Scientist: The target is a LuxR family two-component transcriptional regulator from Leptolyngbya.

Its sequence is: MRKALIIAADAALGSALTNWLALDEFETIVAWDSFIGLRLAQDHQPDLILCDVSMPELDGFGILDELQINPAEKKPWIVLIGQSDDASRAFAAGANGFLFKSTALSNVLRSMQSYTCKIQQDSEPK

The starting minibinder is: SGVFFTLLKLAAFLSKVLTEEKFEEVADELEEIMDLALNGKLEEVYEKMKELFEEESKKHPEVFKEHEEEWKEILEEMKEVVEEAKNN

Here is the predicted structure of the unmutated complex.
Amino acid sequence: MRKALIIAADAALGSALTNWLALDEFETIVAWDSFIGLRLAQDHQPDLILCDVSMPELDGFGILDELQINPAEKKPWIVLIGQSDDASRAFAAGANGFLFKSTALSNVLRSMQSYTCKIQQDSEPK
Amino acid sequence: SGVFFTLLKLAAFLSKVLTEEKFEEVADELEEIMDLALNGKLEEVYEKMKELFEEESKKHPEVFKEHEEEWKEILEEMKEVVEEAKNN
């Protein structure tokens, strides 16, 4: 079973990404704090890390730097989520992928959130 | 890896090679592909991804040629995932 860590202070973003990965049955952990996120990365050795650049105390680039210093036995696929001017820096710093925090991404996430909401309603006890 | 993780890789690849403006221009296609996947129409997911990559490679030939191995690997991964779903 694949493990994912989502590091995002925005609860809506964290929930939407959790729903996306749950469709492929990822075990997902969400960290809303950068330092909690770094701790969970060490403790749970995730296969995938999705990290918002816009973290309040240590931004996503600082988190990426820390993850590169202490590489896990199993190297995660690390994706940063940010603005268009963050992408070049993300890859230079060693990210494996980058996602625009954009209207297009928001629309895709809303579509998935609507779908998962319908599934939850159908699965509730009668 | 499964269908939806491969779709995440698709979105990440497009974020890597397109400007934000051009990424916004493919938003409707991304939503359509996601809807096909959510409705279990996996062969249509693969075909739509193939069409998207072929169309975008024509619009942005230099960057798609530079990253050709990557997007073709993503497309092959989707083909494999769809075939695995049919066998199970």
């Amino acid at each position: 079973m694949r493990k994912a860590l989502i590091i995002a202070a925005d609860a809506a973003l964290g929930s939407a990404l959790t729903n996306w990965l749950a469709l492929d049955e990822f075990e997902t952990i969400v960290a809303w704090d950068s330092f909690i996120g770094l701790r969970l990365a060490q403790d749970h050795q995730p296969d995938l890390i999705l990290c918002d650049v816009s973290m309040p105390e240590l931004d996503g680039f600082g988190i990426l730097d820390e993850l590169q210093i202490n590489p896990a036995e199993k190297k995660p696929w690390i994706v940063l989520i940010g603005q268009s001017d963050d992408a070049s820096r993300a890859f230079a710093a060693g990210a494996n992928g980058f996602l625009f925090k954009s209207t297009a991404l928001s629309n895709v996430l809303r579509s998935m959130q609507s779908y998962t909401c319908k599934i939850q309603q159908d699965s509730e006890p009668k | 890896s499964g269908v939806f993780f491969t779709l995440l890789k698709l979105a990440a690849f497009l974020s890597k090679v397109l400007t934000e403006e051009k990424f916004e221009e493919v938003a409707d296609e991304l939503e359509e592909i996601m809807d096909l996947a959510l409705n279990g129409k996996l062969e249509e997911v693969y075909e739509k991804m193939k069409e998207l990559f072929e169309e975008e490679s024509k619009k942005h030939p230099e960057v798609f040629k530079e990253h050709e191995e990557e997007w073709k690997e993503i497309l092959e991964e989707m083909k494999e995932v769809v075939e695995e779903a049919k066998n199970n």

All structures and binding outcomes here are computed rather than measured. In the first trial, what does F4V do in the binder's first helix?

Colleague: Predicted binding is weaker. F4 lies against the target's L23 and D24 and makes backbone hydrogen bonds to its W20 and D24. Valine touches all of these and target M112 as well, but loses the hydrogen bond to W20. The new contacts apparently do not make up for losing that bond and the aromatic ring. The starting design remains the baseline.

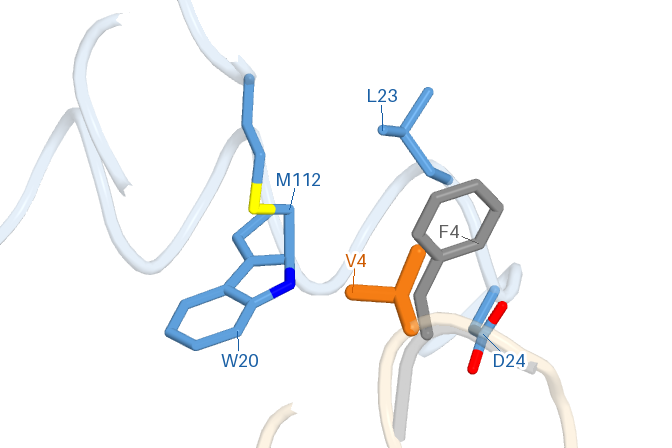
F4V beside target W20, L23, D24 and M112, with the old side chain in gray, the new one in orange and target residues in blue. Dashes in these pictures mark polar contacts in a single prediction; the description keeps to bonds found in a majority of the models.

Scientist: What about S1D, in the loop at the binder's N-terminus?

Colleague: It is predicted to be neutral. Serine only grazes the target's R2, whereas aspartate forms a salt bridge with it. A charge pair at a chain end may gain little because water competes for both partners. S1 stays.

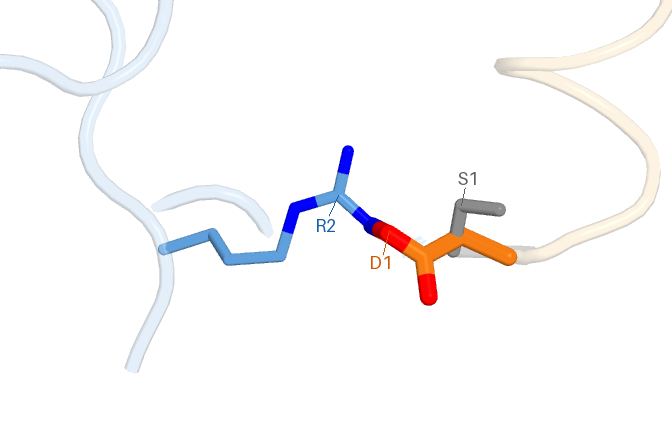
S1D beside target R2.

Scientist: And G2E, next along that loop?

Colleague: Predicted affinity hardly moves. Glycine's faint contact with target D24 gives way to a salt bridge with target R2, while binder E31 loses touch with target N107. Pairing with R2 seems to bring no net benefit from either loop position, and the replacement is dropped.

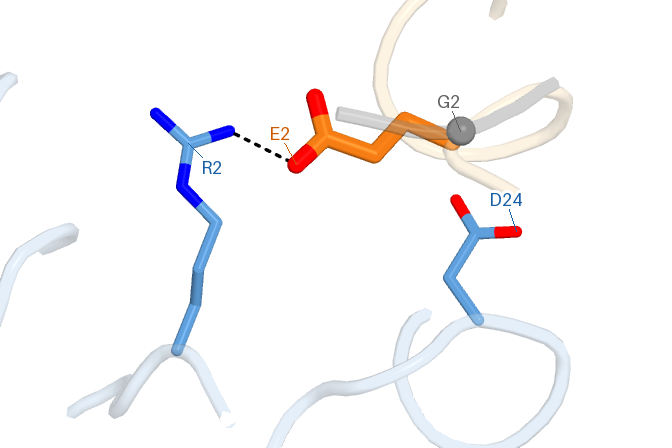
G2E with target R2 and D24.

Scientist: How does E31M fare, in the binder's second helix?

Colleague: The design is about as likely to bind, by the model. Glutamate rests against target N107, and methionine meets target V108 instead. That looks like an even trade, although the new contact is hydrophobic, and the baseline keeps E31.

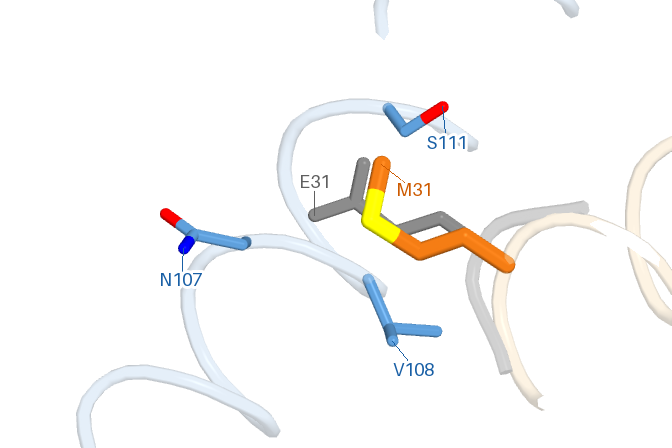
E31M near target N107, V108 and S111.

Scientist: What happens with V3W, early in the first helix?

Colleague: Predicted affinity falls sharply. V3 hydrogen-bonds to target D24 through its backbone. With tryptophan, the binder cannot be placed reliably on the target, so there are no new contacts to interpret. Possibly the bulky ring does not fit where the backbone must approach D24. Valine is retained.

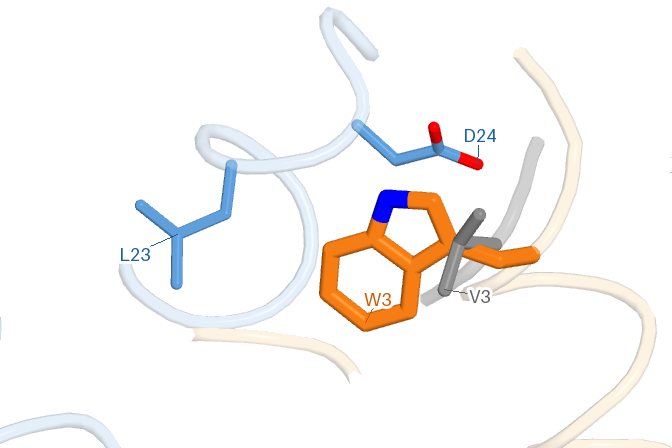
V3W with target L23 and D24.

Scientist: And L38F, in the second helix?

Colleague: That replacement is expected to reduce affinity. Leucine sits against target Y115 and makes a backbone hydrogen bond to it. Phenylalanine spreads across the target's L23, M112, Y115 and I119, but the hydrogen bond disappears, as does the contact between binder E31 and target N107. The ring may shift the helix enough to cost more than its wider reach gains. L38 stays.

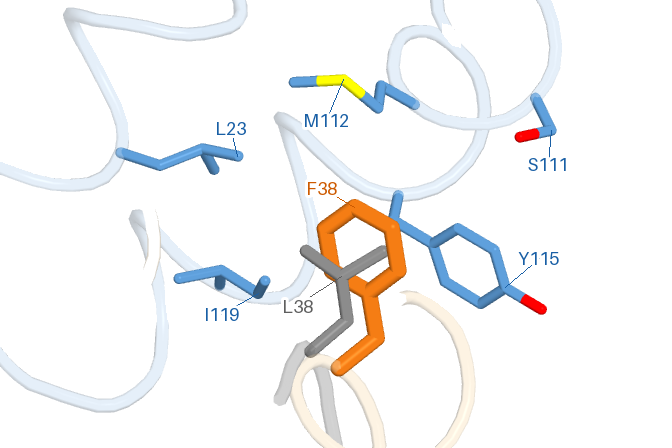
L38F among target L23, S111, M112, Y115 and I119.

Scientist: What does A12D do in the first helix?

Colleague: The design is far less likely to bind, by the model. Alanine just brushes the target's F98 and L99, and the aspartate variant has no dependable bound arrangement. This part of the target is largely hydrophobic, so a plausible cause is the cost of stripping water from a charge that finds no partner. The baseline is unchanged.

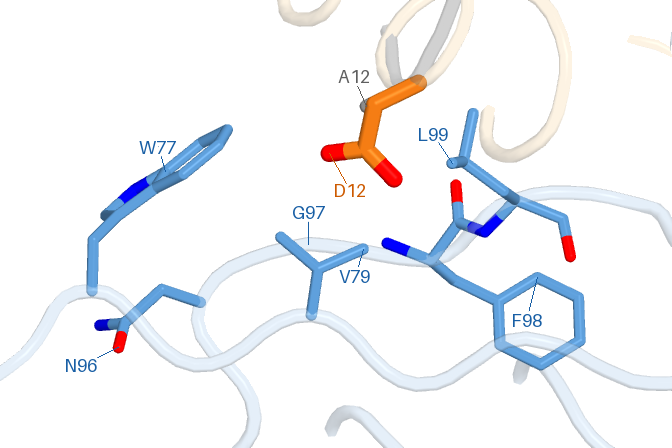
A12D, laid onto the earlier design's pose, with target W77, V79, N96, G97, F98 and L99.

Scientist: And A12V, at the same position?

Colleague: Predicted binding is much stronger. Where alanine only skims the target's F98 and L99, valine nestles against its W77, V79 and G97. The branched, nonpolar side chain probably fills a hydrophobic space that alanine leaves open. That reading also fits aspartate, which is similar in size but charged, and it shows how a position that rejects one replacement can reward another. A12V joins the baseline.

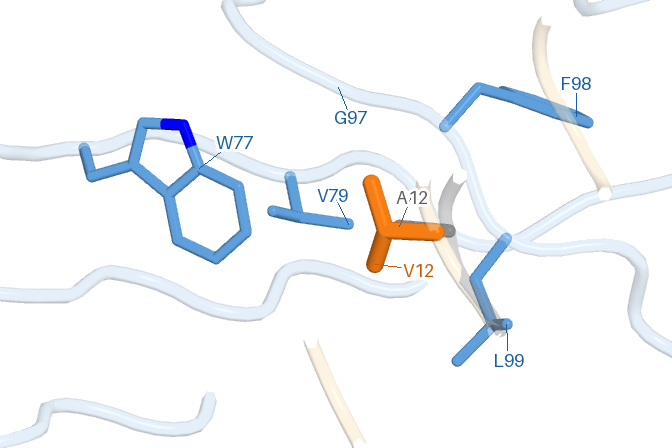
A12V with target W77, V79, G97, F98 and L99.

Scientist: On that baseline, what comes of E29T in the second helix?

Colleague: Predicted affinity is essentially unchanged. Neither glutamate nor threonine keeps a lasting contact with the target, which likely explains why removing the charge matters so little. E29 is kept.

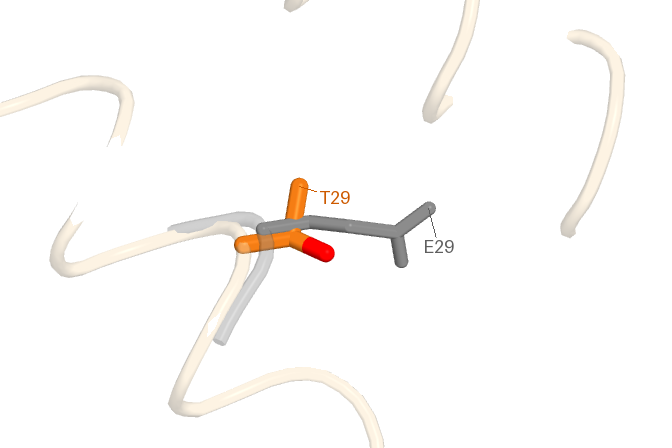
E29T, with no target residue close enough to be drawn.

Scientist: How about S15F, in the first helix?

Colleague: It is predicted to be strongly deleterious. Serine lies against the target's L99 and F100 and hydrogen-bonds to the backbone of F100. Phenylalanine touches the same residues but has no hydroxyl to make that bond.

The second helix also loses contacts: binder F23 with target F100, binder E24 with target T103, and a hydrogen bond from binder D35 to target S111. Binder V12 does gain contact with target L99. The pattern suggests that the ring both removes a polar anchor and disturbs how the binder sits, so serine stays.

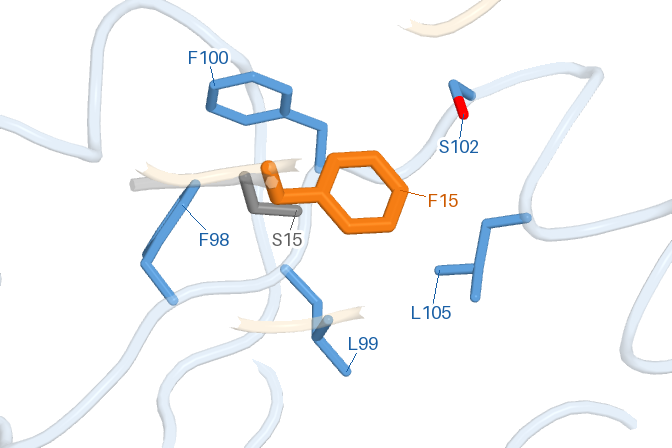
S15F beside target F98, L99, F100, S102 and L105.

Scientist: What does the trial of K9Q show, in the same helix?

Colleague: Predicted binding is about the same. Lysine and glutamine both lean on target W77, so that contact seems to depend on the side chain's carbon stretch more than on its positive charge. The baseline retains K9.

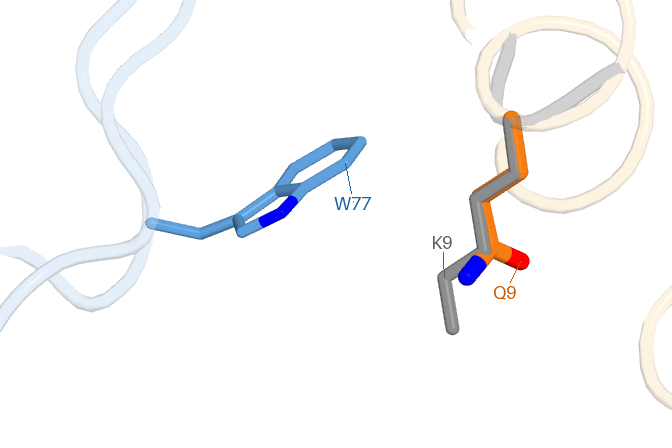
K9Q next to target W77.

Scientist: And F5M, also in the first helix?

Colleague: This replacement is predicted to be neutral. Methionine preserves phenylalanine's backbone hydrogen bond to target D24 and its contacts with the target's F26, L48 and W77. The contact with target R2 goes, as does the bond between binder D35 and target S111, without evident cost. A flexible hydrophobic chain appears to serve this patch as well as a ring does, but with no gain, F5 remains.

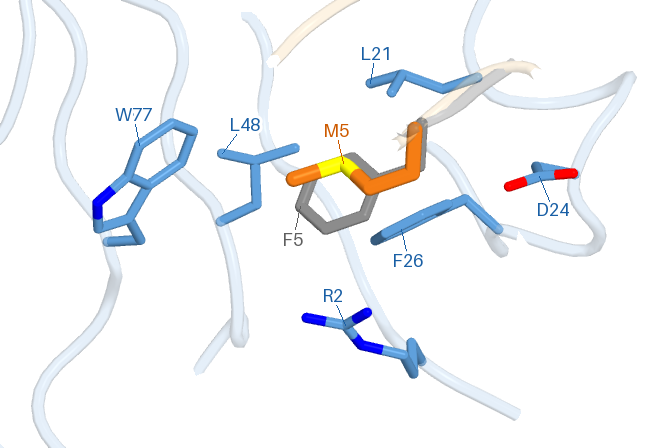
F5M among target R2, L21, D24, F26, L48 and W77.

Scientist: Returning to binder position 3, what does V3A do?

Colleague: Predicted affinity holds steady. Alanine makes the same backbone hydrogen bond to target D24 as valine. Together with V3W, this suggests that the backbone does the work here and the side chain mainly needs to stay out of the way. V3 is kept.

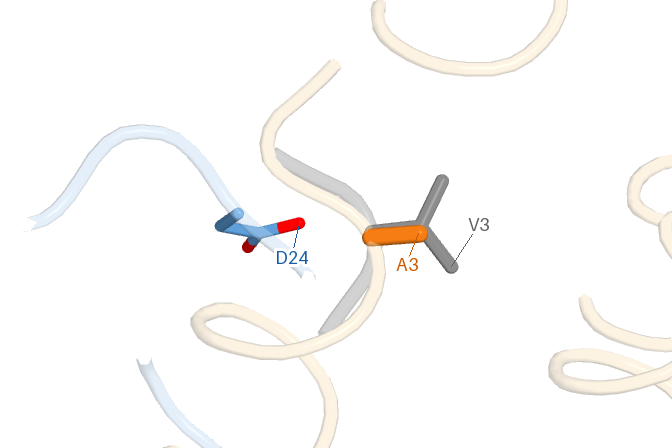
V3A beside target D24.

Scientist: What about E24D, in the binder's second helix?

Colleague: It is expected to leave affinity about where it is. Glutamate hydrogen-bonds to target S102 and to the backbone of target T103 and A104, and rests against those last two residues. The shorter aspartate keeps only the bonds to S102 and A104.

Elsewhere, binder E20 gains contact with target S102 and binder L38 with target L23, while binder D35 loses its bond to target S111. The retained bonds may be the ones that matter, or the gains may offset the losses. E24 stays.

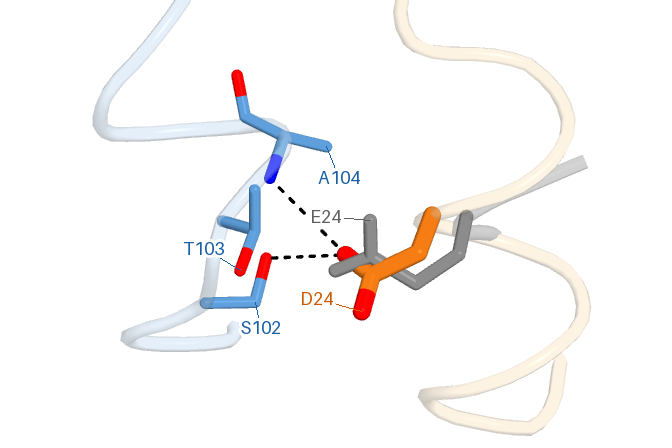
Binder E24D with target S102, T103 and A104.

Scientist: How does A11M fare, in the first helix?

Colleague: Predicted affinity rises. Alanine scarcely reaches target L99, whereas methionine extends to the target's W20, L105 and V108. Its long, flexible side chain probably covers hydrophobic surface that a methyl group cannot reach. A11M is carried forward alongside A12V.

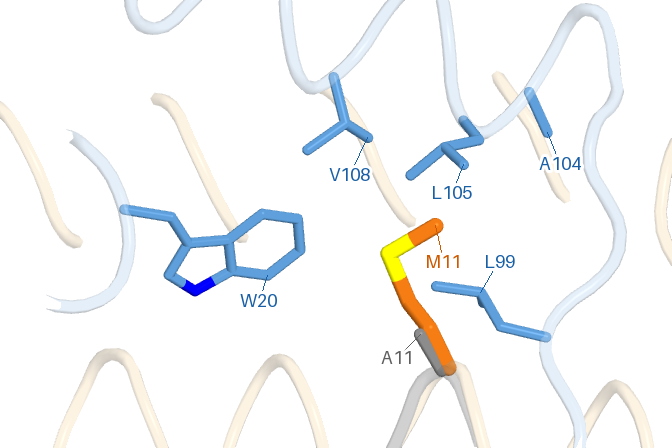
A11M among target W20, L99, A104, L105 and V108.

Scientist: And K22Q, in the second helix?

Colleague: By the model, the design is about as likely to bind as the baseline. Neither lysine nor glutamine engages the target consistently, which fits the lack of effect. K22 remains.

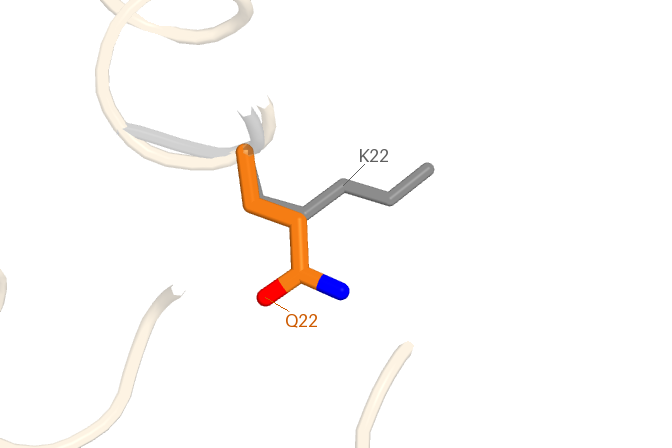
K22Q, with no target residue near enough to be shown.

Scientist: Which design is best overall?

Colleague: The one carrying A11M and A12V. Its predicted binding is much stronger than the starting design's, and its interface is modelled with confidence.

Its sequence is: SGVFFTLLKLMVFLSKVLTEEKFEEVADELEEIMDLALNGKLEEVYEKMKELFEEESKKHPEVFKEHEEEWKEILEEMKEVVEEAKNN

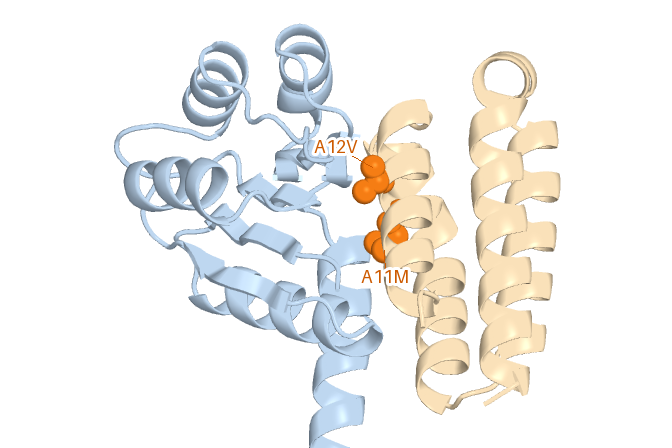
The whole final complex, with the target in pale blue, the binder in pale orange and the side chains changed by A11M and A12V as orange spheres.

Scientist: So what does this target want from a binder?

Colleague: The predictions favor a first helix whose nonpolar side chains are sized to the target's hydrophobic surface. That means a compact valine at binder position 12 against target W77, V79 and G97, and a longer methionine at position 11 reaching target W20, L105 and V108. Binder position 5 takes phenylalanine or methionine, while position 4 prefers phenylalanine to valine and position 38 prefers leucine to phenylalanine. Binder L8, F23, A27 and M34 add further hydrophobic contacts, though no trial tests them.

They also favor keeping the hydrogen bonds around that surface: from the backbone of binder positions 3 to 5 to target D24 and W20, from a small serine at position 15 to the backbone of target F100, from either acidic residue at position 24 to target S102 and A104, and from the backbone at position 38 to target Y115.

Salt bridges from the binder's N-terminal loop to target R2 offer no predicted gain, nor do the replacements away from the interface. The predictions argue against a negative charge at binder position 12, bulky rings at positions 3 and 15, and extra contact bought at the price of a backbone hydrogen bond.